Mutations in an antibody Fv against Corynebacterium glutamicum acylphosphatase

Target acylphosphatase (residues written without a prefix): MEKVRLTAFVHGHVQGVGFRWWTTSQARELKLAGSASNLSDGRVCVVAEGPQTQCEELLRRLKENPSSYRRPGHVDTVIEQWGEPRDVEGFVER

Starting Fv (heavy chain H: and light chain L:, each numbered sequentially): VH: EVQLVESGGGLVQPGRSLRLSCTASGFTFSNDWMDWVRQAPGKGLEWVAEIRGKANRHHTEYAESVKGRFTISRDDSKSIVYLQMNSLRTEDTALYYCTRNDEGAPGYSDYEYDIVWGKGTTVTVSS VL: DIQMTQSPSSVSASVGDRVTITCRASQSVIIILNWYQQKPGKAPKLLIYKASNLQSGVPSRFSGSGSGTDFTLTISSLQPEDFASYFCQQLDKSPLTFGGGTKVEME

This is the structural model for those sequences.
């Protein structure tokens, strides 16, 4: 399976609301590796590695308004970047 | 102690309206997700509606069977959740429970997760 | 919508028996699945959250297991107070559907 790396910067009311936990749960369901990290400016940085279709689905779930997956908080904007995998293992909150 | 008390149930004719209230006490209300769940006599549980907390801008969701007829709302200053039920049908006959879900994201908090149920209020729709 | 198929619909059992109840989801992965106990005339009570976590104050004879689409509630040694109805609920995606319920009755 061809792997890709998604880096998504999520803007909104996304810290202190369970968003990283939710993102981790979604990514693990999709069998993706990576992380969800709070940034000091209030954003969350989501890194996901795995098959392109699964990374695209995670991105779709992050962008969807209203969320059909009970996403906590409120997402205003998602800015994504695509890159080469670094072969990380597991999906963690940071 | 966390408590939920439902009220406003009663006997009504089909096509009429009824407004249920759920009063919460013993916890900080504004960030919790609140749901209505109903149980028809002798039947199982059916989720009806949810209103999310302030951090989720009070987003609402409805079961397809009630969409367009029922409206969930909340008044955080009074710690009350409402269910406005319009165009009632006989199949809406049920015991209606209010429930509290701790922010909808049970793995996030450092404190103990729980889902609190009220005692329910009965709605009977018959001619 | 995620359909939750719960089985069996009823079981007759004696005190001391091991009772197993299953829920199967119509979609591939459920992460947040709760189990409830309901006695006649009472509101449901949370037993297990997120498939396998025992709620505070619930006896250790109750356990939950499973992931993905198949989930199990087990009562390892049935007690007289355990005769009740049991329901699963998925909380991953609206509508937050319940299983059809399982009535555990005294044999």
């Amino acid at each position: 399976m061809e792997k890709v790396r998604l880096t998504a910067f999520v803007h909104g009311h996304v810290q202190g609301v369970g968003f990283r936990w939710w993102t981790t749960s979604q990514a693990r369901e999709l069998k993706l590796a990576g992380s969800a990290s709070n940034l000091s400016d209030g954003r969350v940085c989501v890194v996901a590695e795995g098959p392109q279709t699964q990374c695209e689905e995670l991105l779709r779930r992050l962008k969807e308004n209203p969320s059909s997956y009970r996403r906590p908080g409120h997402v205003d904007t998602v800015i994504e970047q695509w890159g080469e995998p670094r072969d990380v293992e597991g999906f963690v909150e940071r | 102690e966390v408590q939920l008390v439902e009220s406003g149930g009663g006997l009504v004719q089909p096509g009429r309206s009824l407004r249920l209230s759920c009063t919460a006490s013993g916890f900080t209300f504004s960030n919790d997700w609140m749901d209505w769940v109903r149980q028809a006599p002798g039947k199982g549980l059916e989720w009806v509606a949810e209103i999310r907390g302030k951090a989720n801008r009070h987003h609402t969701e409805y079961a397809e069977s009630v969409k367009g007829r029922f409206t969930i709302s909340r008044d955080d200053s009074k710690s009350i959740v409402y269910l406005q039920m319009n165009s009632l049908r006989t199949e809406d006959t049920a015991l209606y429970y209010c429930t509290r879900n701790d922010e909808g994201a049970p793995g996030y908090s450092d404190y103990e997760y729980d889902i609190v149920w009220g005692k329910g209020t009965t709605v009977t729709v018959s001619s | 919508d995620i359909q939750m198929t719960q089985s069996p619909s009823s079981v007759s059992a004696s005190v001391g028996d091991r009772v197993t109840i299953t829920c199967r989801a119509s979609q591939s992965v459920i992460i947040i699945l709760n189990w409830y106990q309901q006695k006649p005339g009472k509101a449901p009570k949370l037993l297990i959250y997120k498939a396998s976590n025992l709620q505070s104050g619930v006896p250790s004879r109750f356990s939950g297991s499973g992931s993905g689409t198949d989930f199990t509630l087990t009562i390892s040694s049935l007690q007289p107070e355990d005769f009740a109805s049991y329901f699963c609920q998925q909380l991953d995606k609206s509508p937050l559907t319940f299983g059809g319920g399982t009535k555990v009755e005294m044999e």

All structures and binding outcomes here are predictions from modelled interfaces, not measurements.

1. Does H:H59V + H:Y108N + L:I31T make the predicted binder–target association less stable? Result: No, predicted stability is about the same. Neither the starting design nor this mutant can be placed reliably on the target, so there are no trustworthy contacts to compare. The starting design remains the baseline.

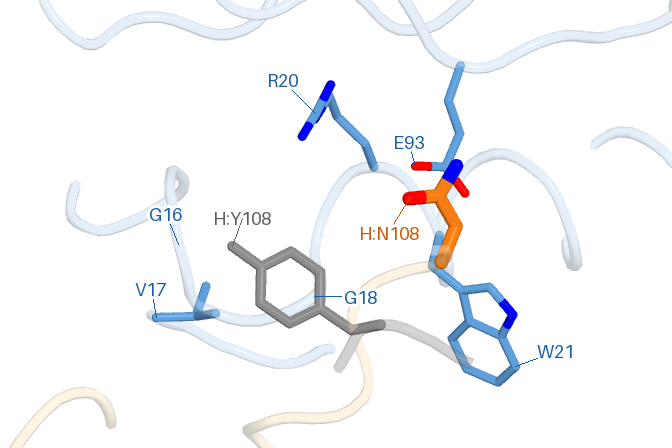
H:Y108N with target G16, V17, G18, R20, W21 and E93, showing the old side chain in gray, the new one in orange and target residues in blue. In every panel, a dashed line is a polar contact in that particular model; the text counts only contacts that most of the models share.

2. What is H:R57Y + H:G107Y + L:I30G predicted to do to the interaction with the target? Result: It greatly tightens the modelled interaction, and a credible pose emerges. In CDR-H2, H:Y57 rests against the target strand residue H74. H:Y107 makes no lasting contact, and L:G30 only grazes E29. An aromatic partner for histidine and less bulk beside the helix may both help, but their effects are not separated. This mutant becomes the baseline.

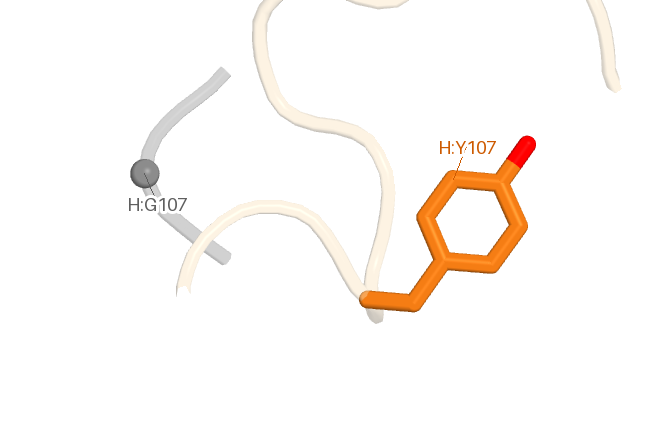
H:G107Y, with the old binder laid onto the new pose and no target residue close enough to draw.

3. Tighter or looser predicted binding after H:N56S + L:D92Y? Result: Tighter, in the model. L:D92 in CDR-L3 hydrogen-bonds to Q26 but sits near the like-charged E29. Tyrosine keeps that bond, adds one to R61 and lies against Q26, E29 and Y69, plausibly relieving repulsion. H:S56 retains the contact with G73 and adds a hydrogen bond to its backbone, while L:S28 gains one to E29. Both mutations carry forward.

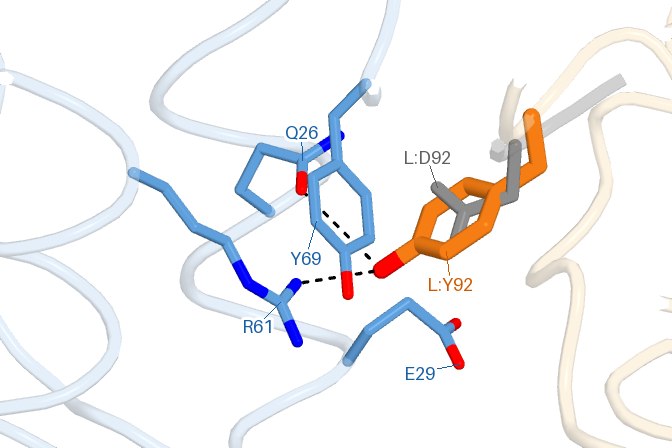
L:D92Y with target Q26, E29, R61 and Y69.

4. Is the target expected to be bound less tightly after H:A55D + H:E103I + L:I32F? Result: No, more tightly, by prediction. H:D55 settles against H13 and V17, which alanine only brushes. In CDR-L1, L:F32 extends isoleucine's contact with W21 to S25, while H:103 stays marginal. Fuller packing may outweigh the loss of L:Y92's contacts with Q26. All three mutations join the baseline.

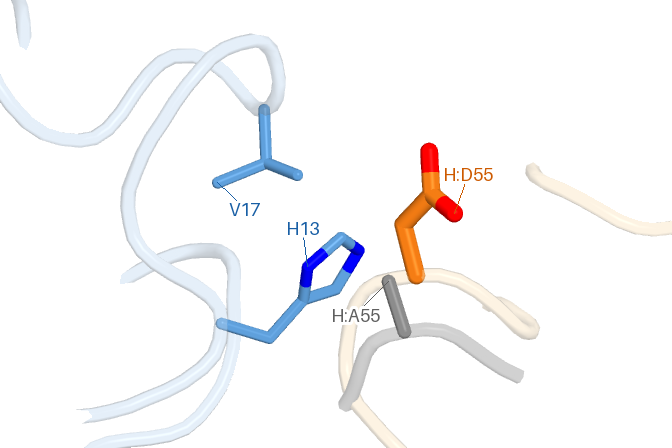
H:A55D with target H13 and V17.

5. Does H:Y57R + H:N101D + H:Y111A make the modelled association less stable? Result: Yes, it is predicted to be less stable. H:R57 gains a hydrogen bond to H74 and a salt bridge to D76 but gives up tyrosine's contact with H13. H:D101 pairs with R70, and H:111 has no stable contact either way. Packing is lost between H:W33 and P72 and between H:S56 and G73, which may offset the new charge pairs. The baseline stays.

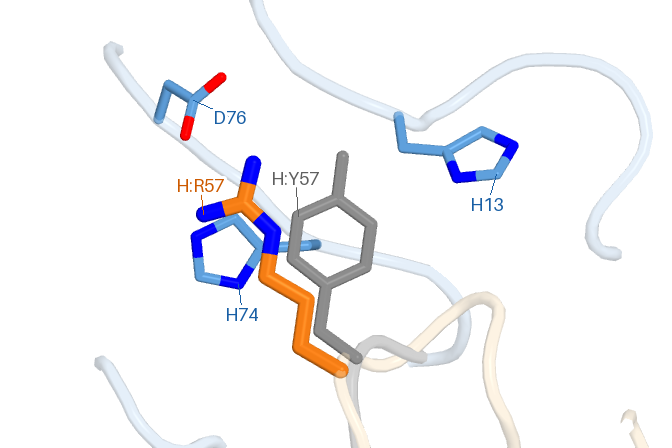
H:Y57R with target H13, H74 and D76.

6. What does L:L91D + L:S94Q do to the predicted interaction? Result: It loosens the computed interaction. L:Q94 keeps the backbone hydrogen bond with S68 but shifts its packing from S68 to R70. L:D91, like leucine, hardly reaches R70, so its charge may go uncompensated. The hydrogen bond from H:H59 to H74 also disappears. Neither mutation is kept.

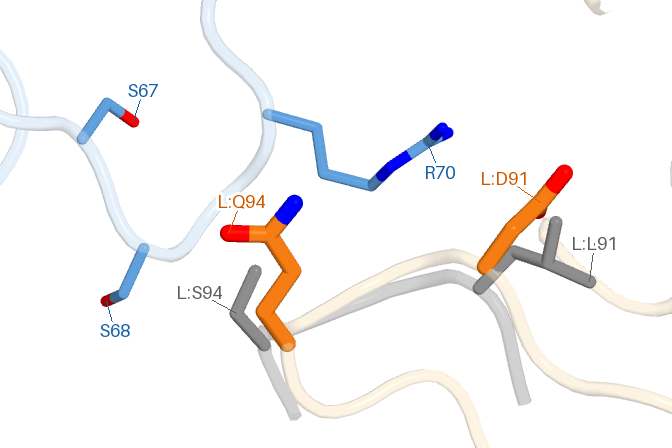
L:S94Q + L:L91D with target S67, S68 and R70.

7. Tighter or looser modelled binding after H:D55A + H:P106L? Result: Looser, as computed. Alanine only skims H13 and V17, where aspartate fits closely, and leucine in CDR-H3 loses proline's contact with W21. H:Y57 also parts from H13. These losses seem to outweigh the new contacts of H:Y107 with W22, R70 and P72. The baseline is unchanged.

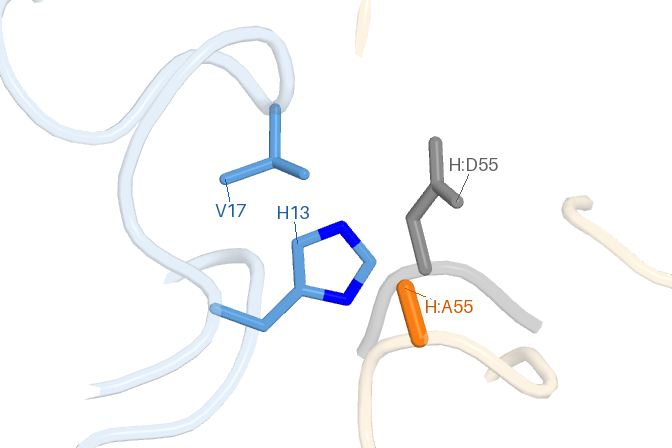
H:D55A with target H13 and V17.

8. Will the modelled target be bound less tightly after H:R52H + L:G30N? Result: Yes, weaker binding is predicted. H:R52 hydrogen-bonds to the S67 backbone and leans on R70; the shorter histidine does neither. L:N30 gains a bond to the S25 backbone and contact with E29, but H:H59 loses its packing with P66, as L:S94 does with S68. A poorer fit along this target loop may be responsible. The baseline stands.

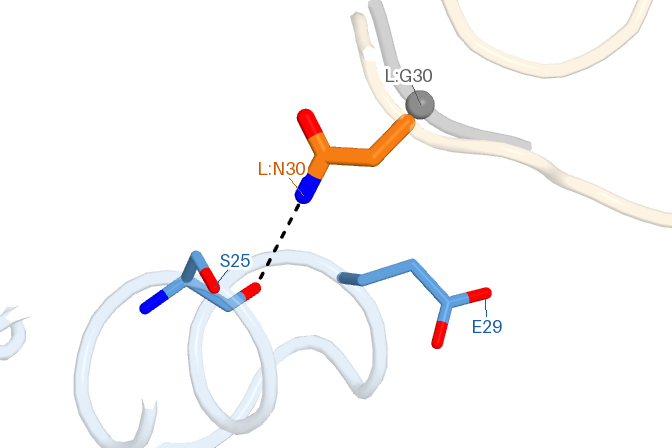
L:G30N with target S25 and E29.

9. Does H:P106L + L:G30I make the computed association less stable? Result: Yes, predicted stability falls. H:L106 makes only glancing contact with W21, against which proline rests. L:I30 presses against S25 and E29, while L:S28 and L:Y92 lose contacts with E29, suggesting that the added bulk displaces neighbours. Either mutation could be responsible, and neither is retained.

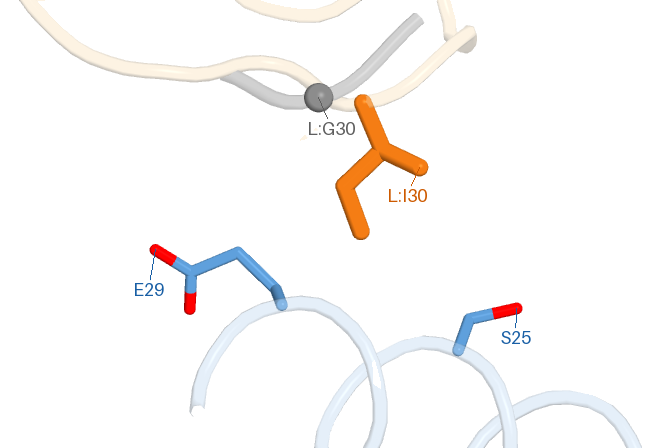
L:G30I with target S25 and E29.

10. What is H:N101E + L:Q55K expected to do to the interaction? Result: It tightens the predicted interaction. In CDR-H3, H:N101 scarcely reaches R70, whereas the longer, negatively charged glutamate forms a salt bridge with it. H:Y108 takes over from H:P106 against W21. L:55 has no persistent contact before or after, so the bridge is the likelier explanation, though it is not isolated. Both mutations enter the baseline.

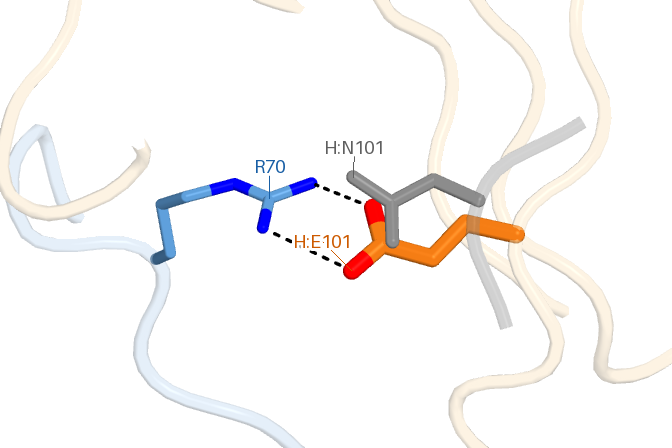
H:N101E with target R70.

11. Tighter or looser predicted binding after H:S109V + L:F32H + L:K50V? Result: Looser, in the model. L:H32 still meets W21 and trades packing against S25 for a hydrogen bond. H:V109 loses only a faint contact with W21, and L:50 engages nothing consistently. These local changes explain little; the cost may lie in lost packing by H:S56, H:Y57 and H:Y108. The baseline stays.

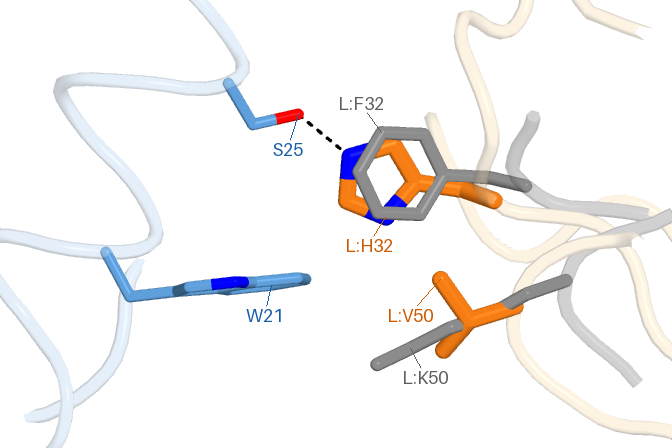
L:F32H + L:K50V with target W21 and S25.

12. Is the target predicted to be bound less tightly after H:R52E + L:L96I? Result: No, about equally tightly in the model. H:E52 loses arginine's bond to the S67 backbone and just brushes R71, while L:I96 preserves leucine's contact with R70. H:W33 gains packing with R71. Tolerance of this charge reversal suggests that the S67 bond is dispensable. The baseline is kept.

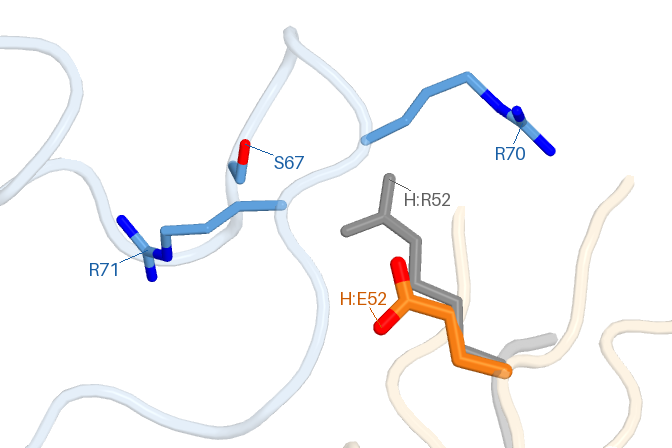
H:R52E with target S67, R70 and R71.

13. Does H:R52Y + H:S56L + H:Y57T make the modelled association less stable? Result: Yes, it is predicted to be far less stable. H:Y52 preserves the S67 bond, but H:L56 loses serine's hydrogen bond and close fit to G73, and H:T57 loses the ring's contacts with H13 and H74. H:D55 also releases H13. The likely cause is that this stretch of CDR-H2 loses its grip as a whole. The mutant is dropped.

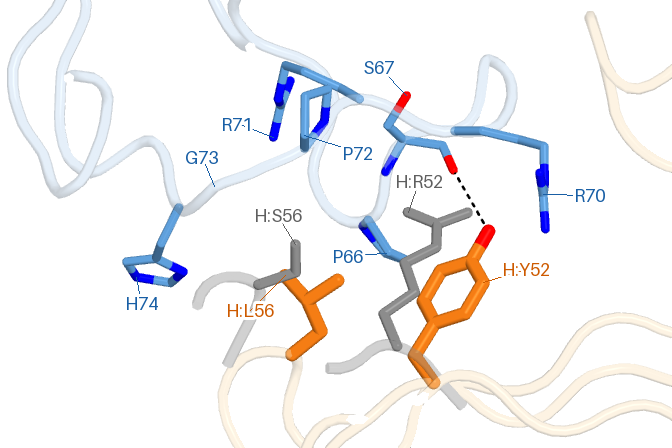
H:R52Y + H:S56L with target P66, S67, R70, R71, P72, G73 and H74.

14. What does H:Y57R + H:Y108S do to the computed interaction? Result: It loosens the predicted interaction. H:Y108 nestles among W21, W22 and P72 and hydrogen-bonds to the R70 backbone; serine keeps none of this, although H:Y107 picks up G18 and W21. H:R57 again exchanges H13 for D76, while H:D55 and H:H59 lose their bonds to H13 and H74. Disturbing both loops together may be the problem. The baseline stands.

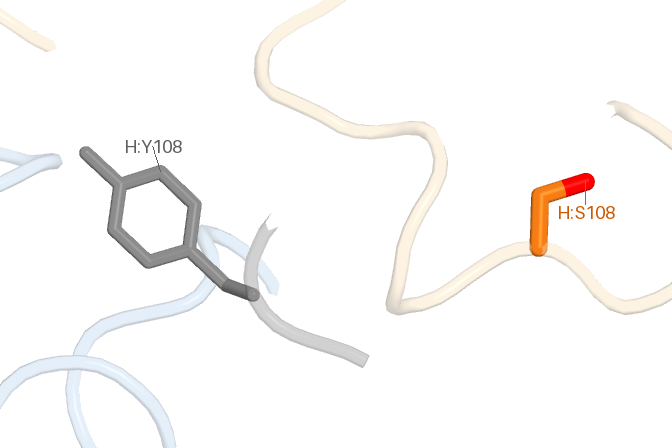
H:Y108S, with the old binder superimposed on the new pose and no target residue within drawing range.

15. Tighter or looser modelled binding after H:Y57R + L:F32L + L:Y92N? Result: Neither, really; predicted binding is similar. H:R57 leaves H13 and engages H74 and D76, and L:L32 only skims the helix that phenylalanine rests on. L:N92 keeps Y69 and bonds to Q26, giving up E29 and R61. The contacts do not clearly explain why losing these aromatic rings is tolerated. The baseline is unchanged.

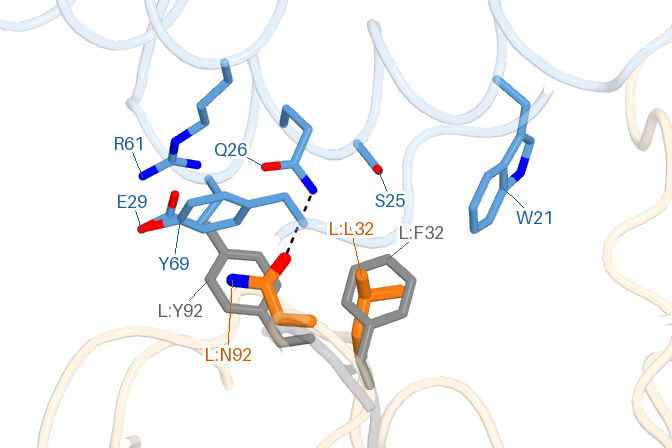
L:Y92N + L:F32L with target W21, S25, Q26, E29, R61 and Y69.

16. Is the target expected to be bound less tightly after H:Y108S + L:Y92F + L:S94V? Result: No, about as tightly, by prediction. L:F92 stays against E29 and Y69 without the bond to R61, so the hydroxyl appears optional. L:V94 keeps serine's packing and backbone bond with S68. H:S108 loses tyrosine's contacts, perhaps offset by H:P106 meeting W21 and H:Y107 bonding to G18. None of the mutations carries forward.

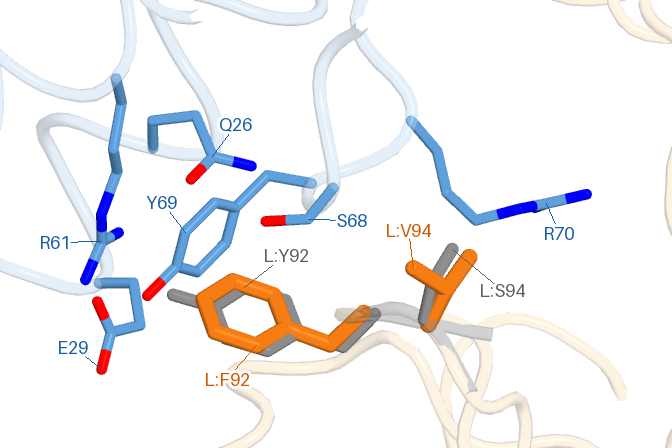
L:Y92F + L:S94V with target Q26, E29, R61, S68, Y69 and R70.

17. Does H:E101N + H:A105G make the predicted association less stable? Result: No, computed stability is about the same. Asparagine gives up the salt bridge to R70, and H:105 makes no lasting contact in either form. H:I103 now lies against R70 and H:Y107 engages G18, which may compensate. The bridge therefore does not look essential. The baseline stays.

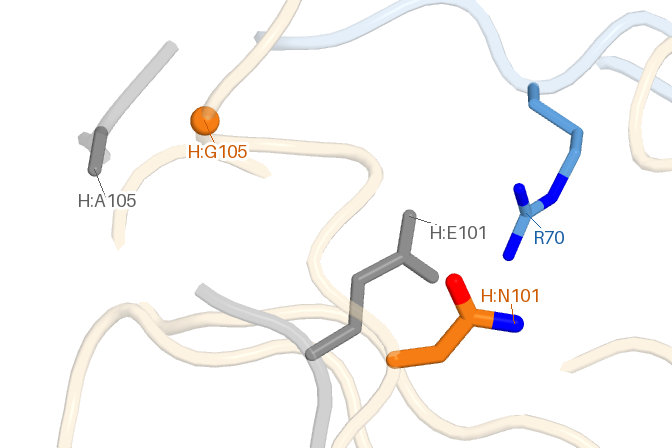
H:E101N + H:A105G with target R70.

18. What is H:E101N + L:F32L predicted to do to the interaction? Result: It loosens the modelled interaction. The H:101 bridge to R70 goes, L:L32 loses phenylalanine's hold on W21 and S25, and H:D55 and H:Y108 lose packing with H13 and W21, respectively. Each mutation is tolerated in another combination, so weakening both sites may exceed what the interface can absorb. The baseline is kept.

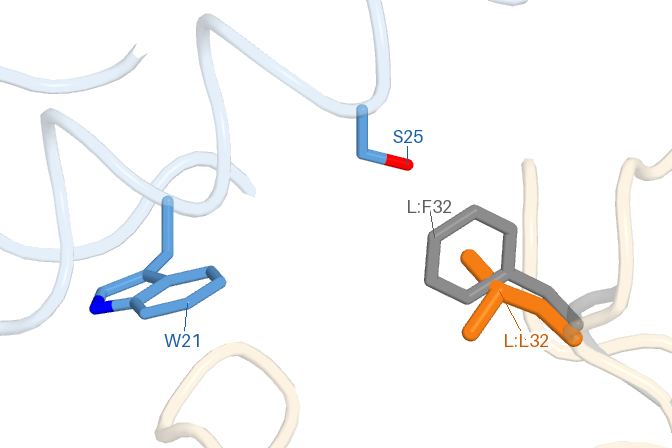
L:F32L with target W21 and S25.

19. Tighter or looser predicted binding after H:Y108V + L:F32S? Result: Neither; computed binding is about the same. Both aromatic side chains around W21 give way to smaller ones with no stable target contact. H:P106 moves against W21, and H:Y107 hydrogen-bonds to the W21 backbone and E93, so CDR-H3 may rearrange enough to cover the loss. The baseline stands.

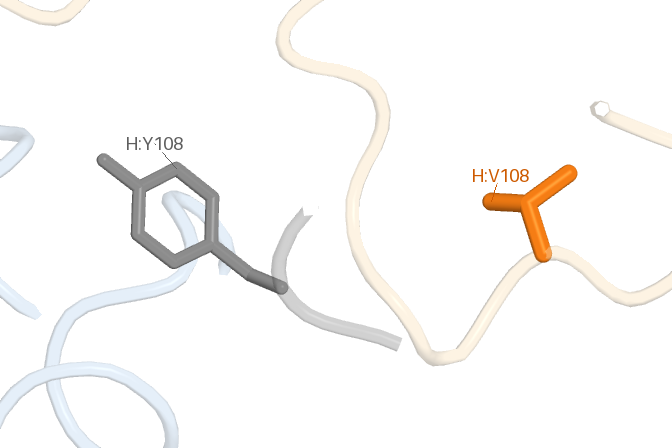
H:Y108V, with the old binder overlaid on the new pose and no target residue near enough to show.

The best design overall carries H:A55D + H:N56S + H:R57Y + H:N101E + H:E103I + H:G107Y + L:I30G + L:I32F + L:Q55K + L:D92Y, from mutants 2, 3, 4 and 10. It is predicted to bind far better than the starting design.

Final Fv: VH: EVQLVESGGGLVQPGRSLRLSCTASGFTFSNDWMDWVRQAPGKGLEWVAEIRGKDSYHHTEYAESVKGRFTISRDDSKSIVYLQMNSLRTEDTALYYCTREDIGAPYYSDYEYDIVWGKGTTVTVSS VL: DIQMTQSPSSVSASVGDRVTITCRASQSVGIFLNWYQQKPGKAPKLLIYKASNLKSGVPSRFSGSGSGTDFTLTISSLQPEDFASYFCQQLYKSPLTFGGGTKVEME

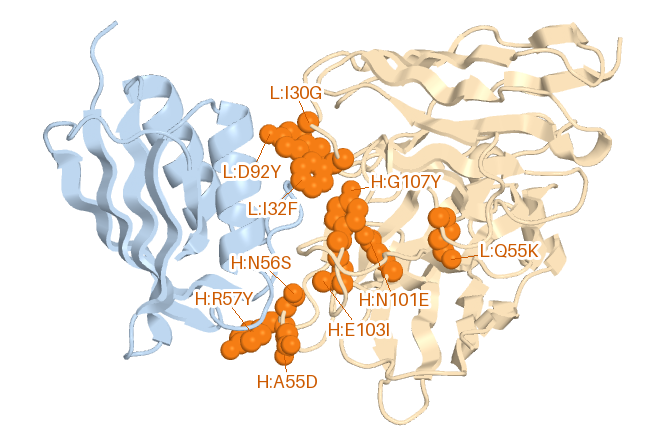
The whole final complex, with the target in pale blue, the binder in pale orange and side chains that differ from the start as orange spheres.

The predictions favor a binder whose CDR-H2 fits closely against target H13, V17, G73 and H74. That means aspartate at H:55, a small hydrogen-bonding serine at H:56 and an aromatic ring at H:57, supported by H:H59. They also favor surrounding target R70 with acidic partners, H:E50 and H:E101, and nonpolar surfaces, H:W33 and leucine or isoleucine at L:96, although the H:101 bridge can sometimes be spared.

On the light chain, the predictions favor glycine at L:30 and an uncharged residue at L:92 beside target E29, where tyrosine, phenylalanine and asparagine are all accommodated. A compact serine or valine at L:94 maintains packing with S68. Aromatic L:F32 and H:Y108 cover target W21 but appear replaceable when other CDR-H3 residues step in.

The predictions argue against an acid at L:92, against weakening the R70 and W21 contacts together through H:101 and L:32, and above all against stripping the contacts of H:55 to H:57 at once. Because every mutant combines mutations, these preferences are inferences, and a new salt bridge or hydrogen bond has to be weighed against the contacts lost elsewhere.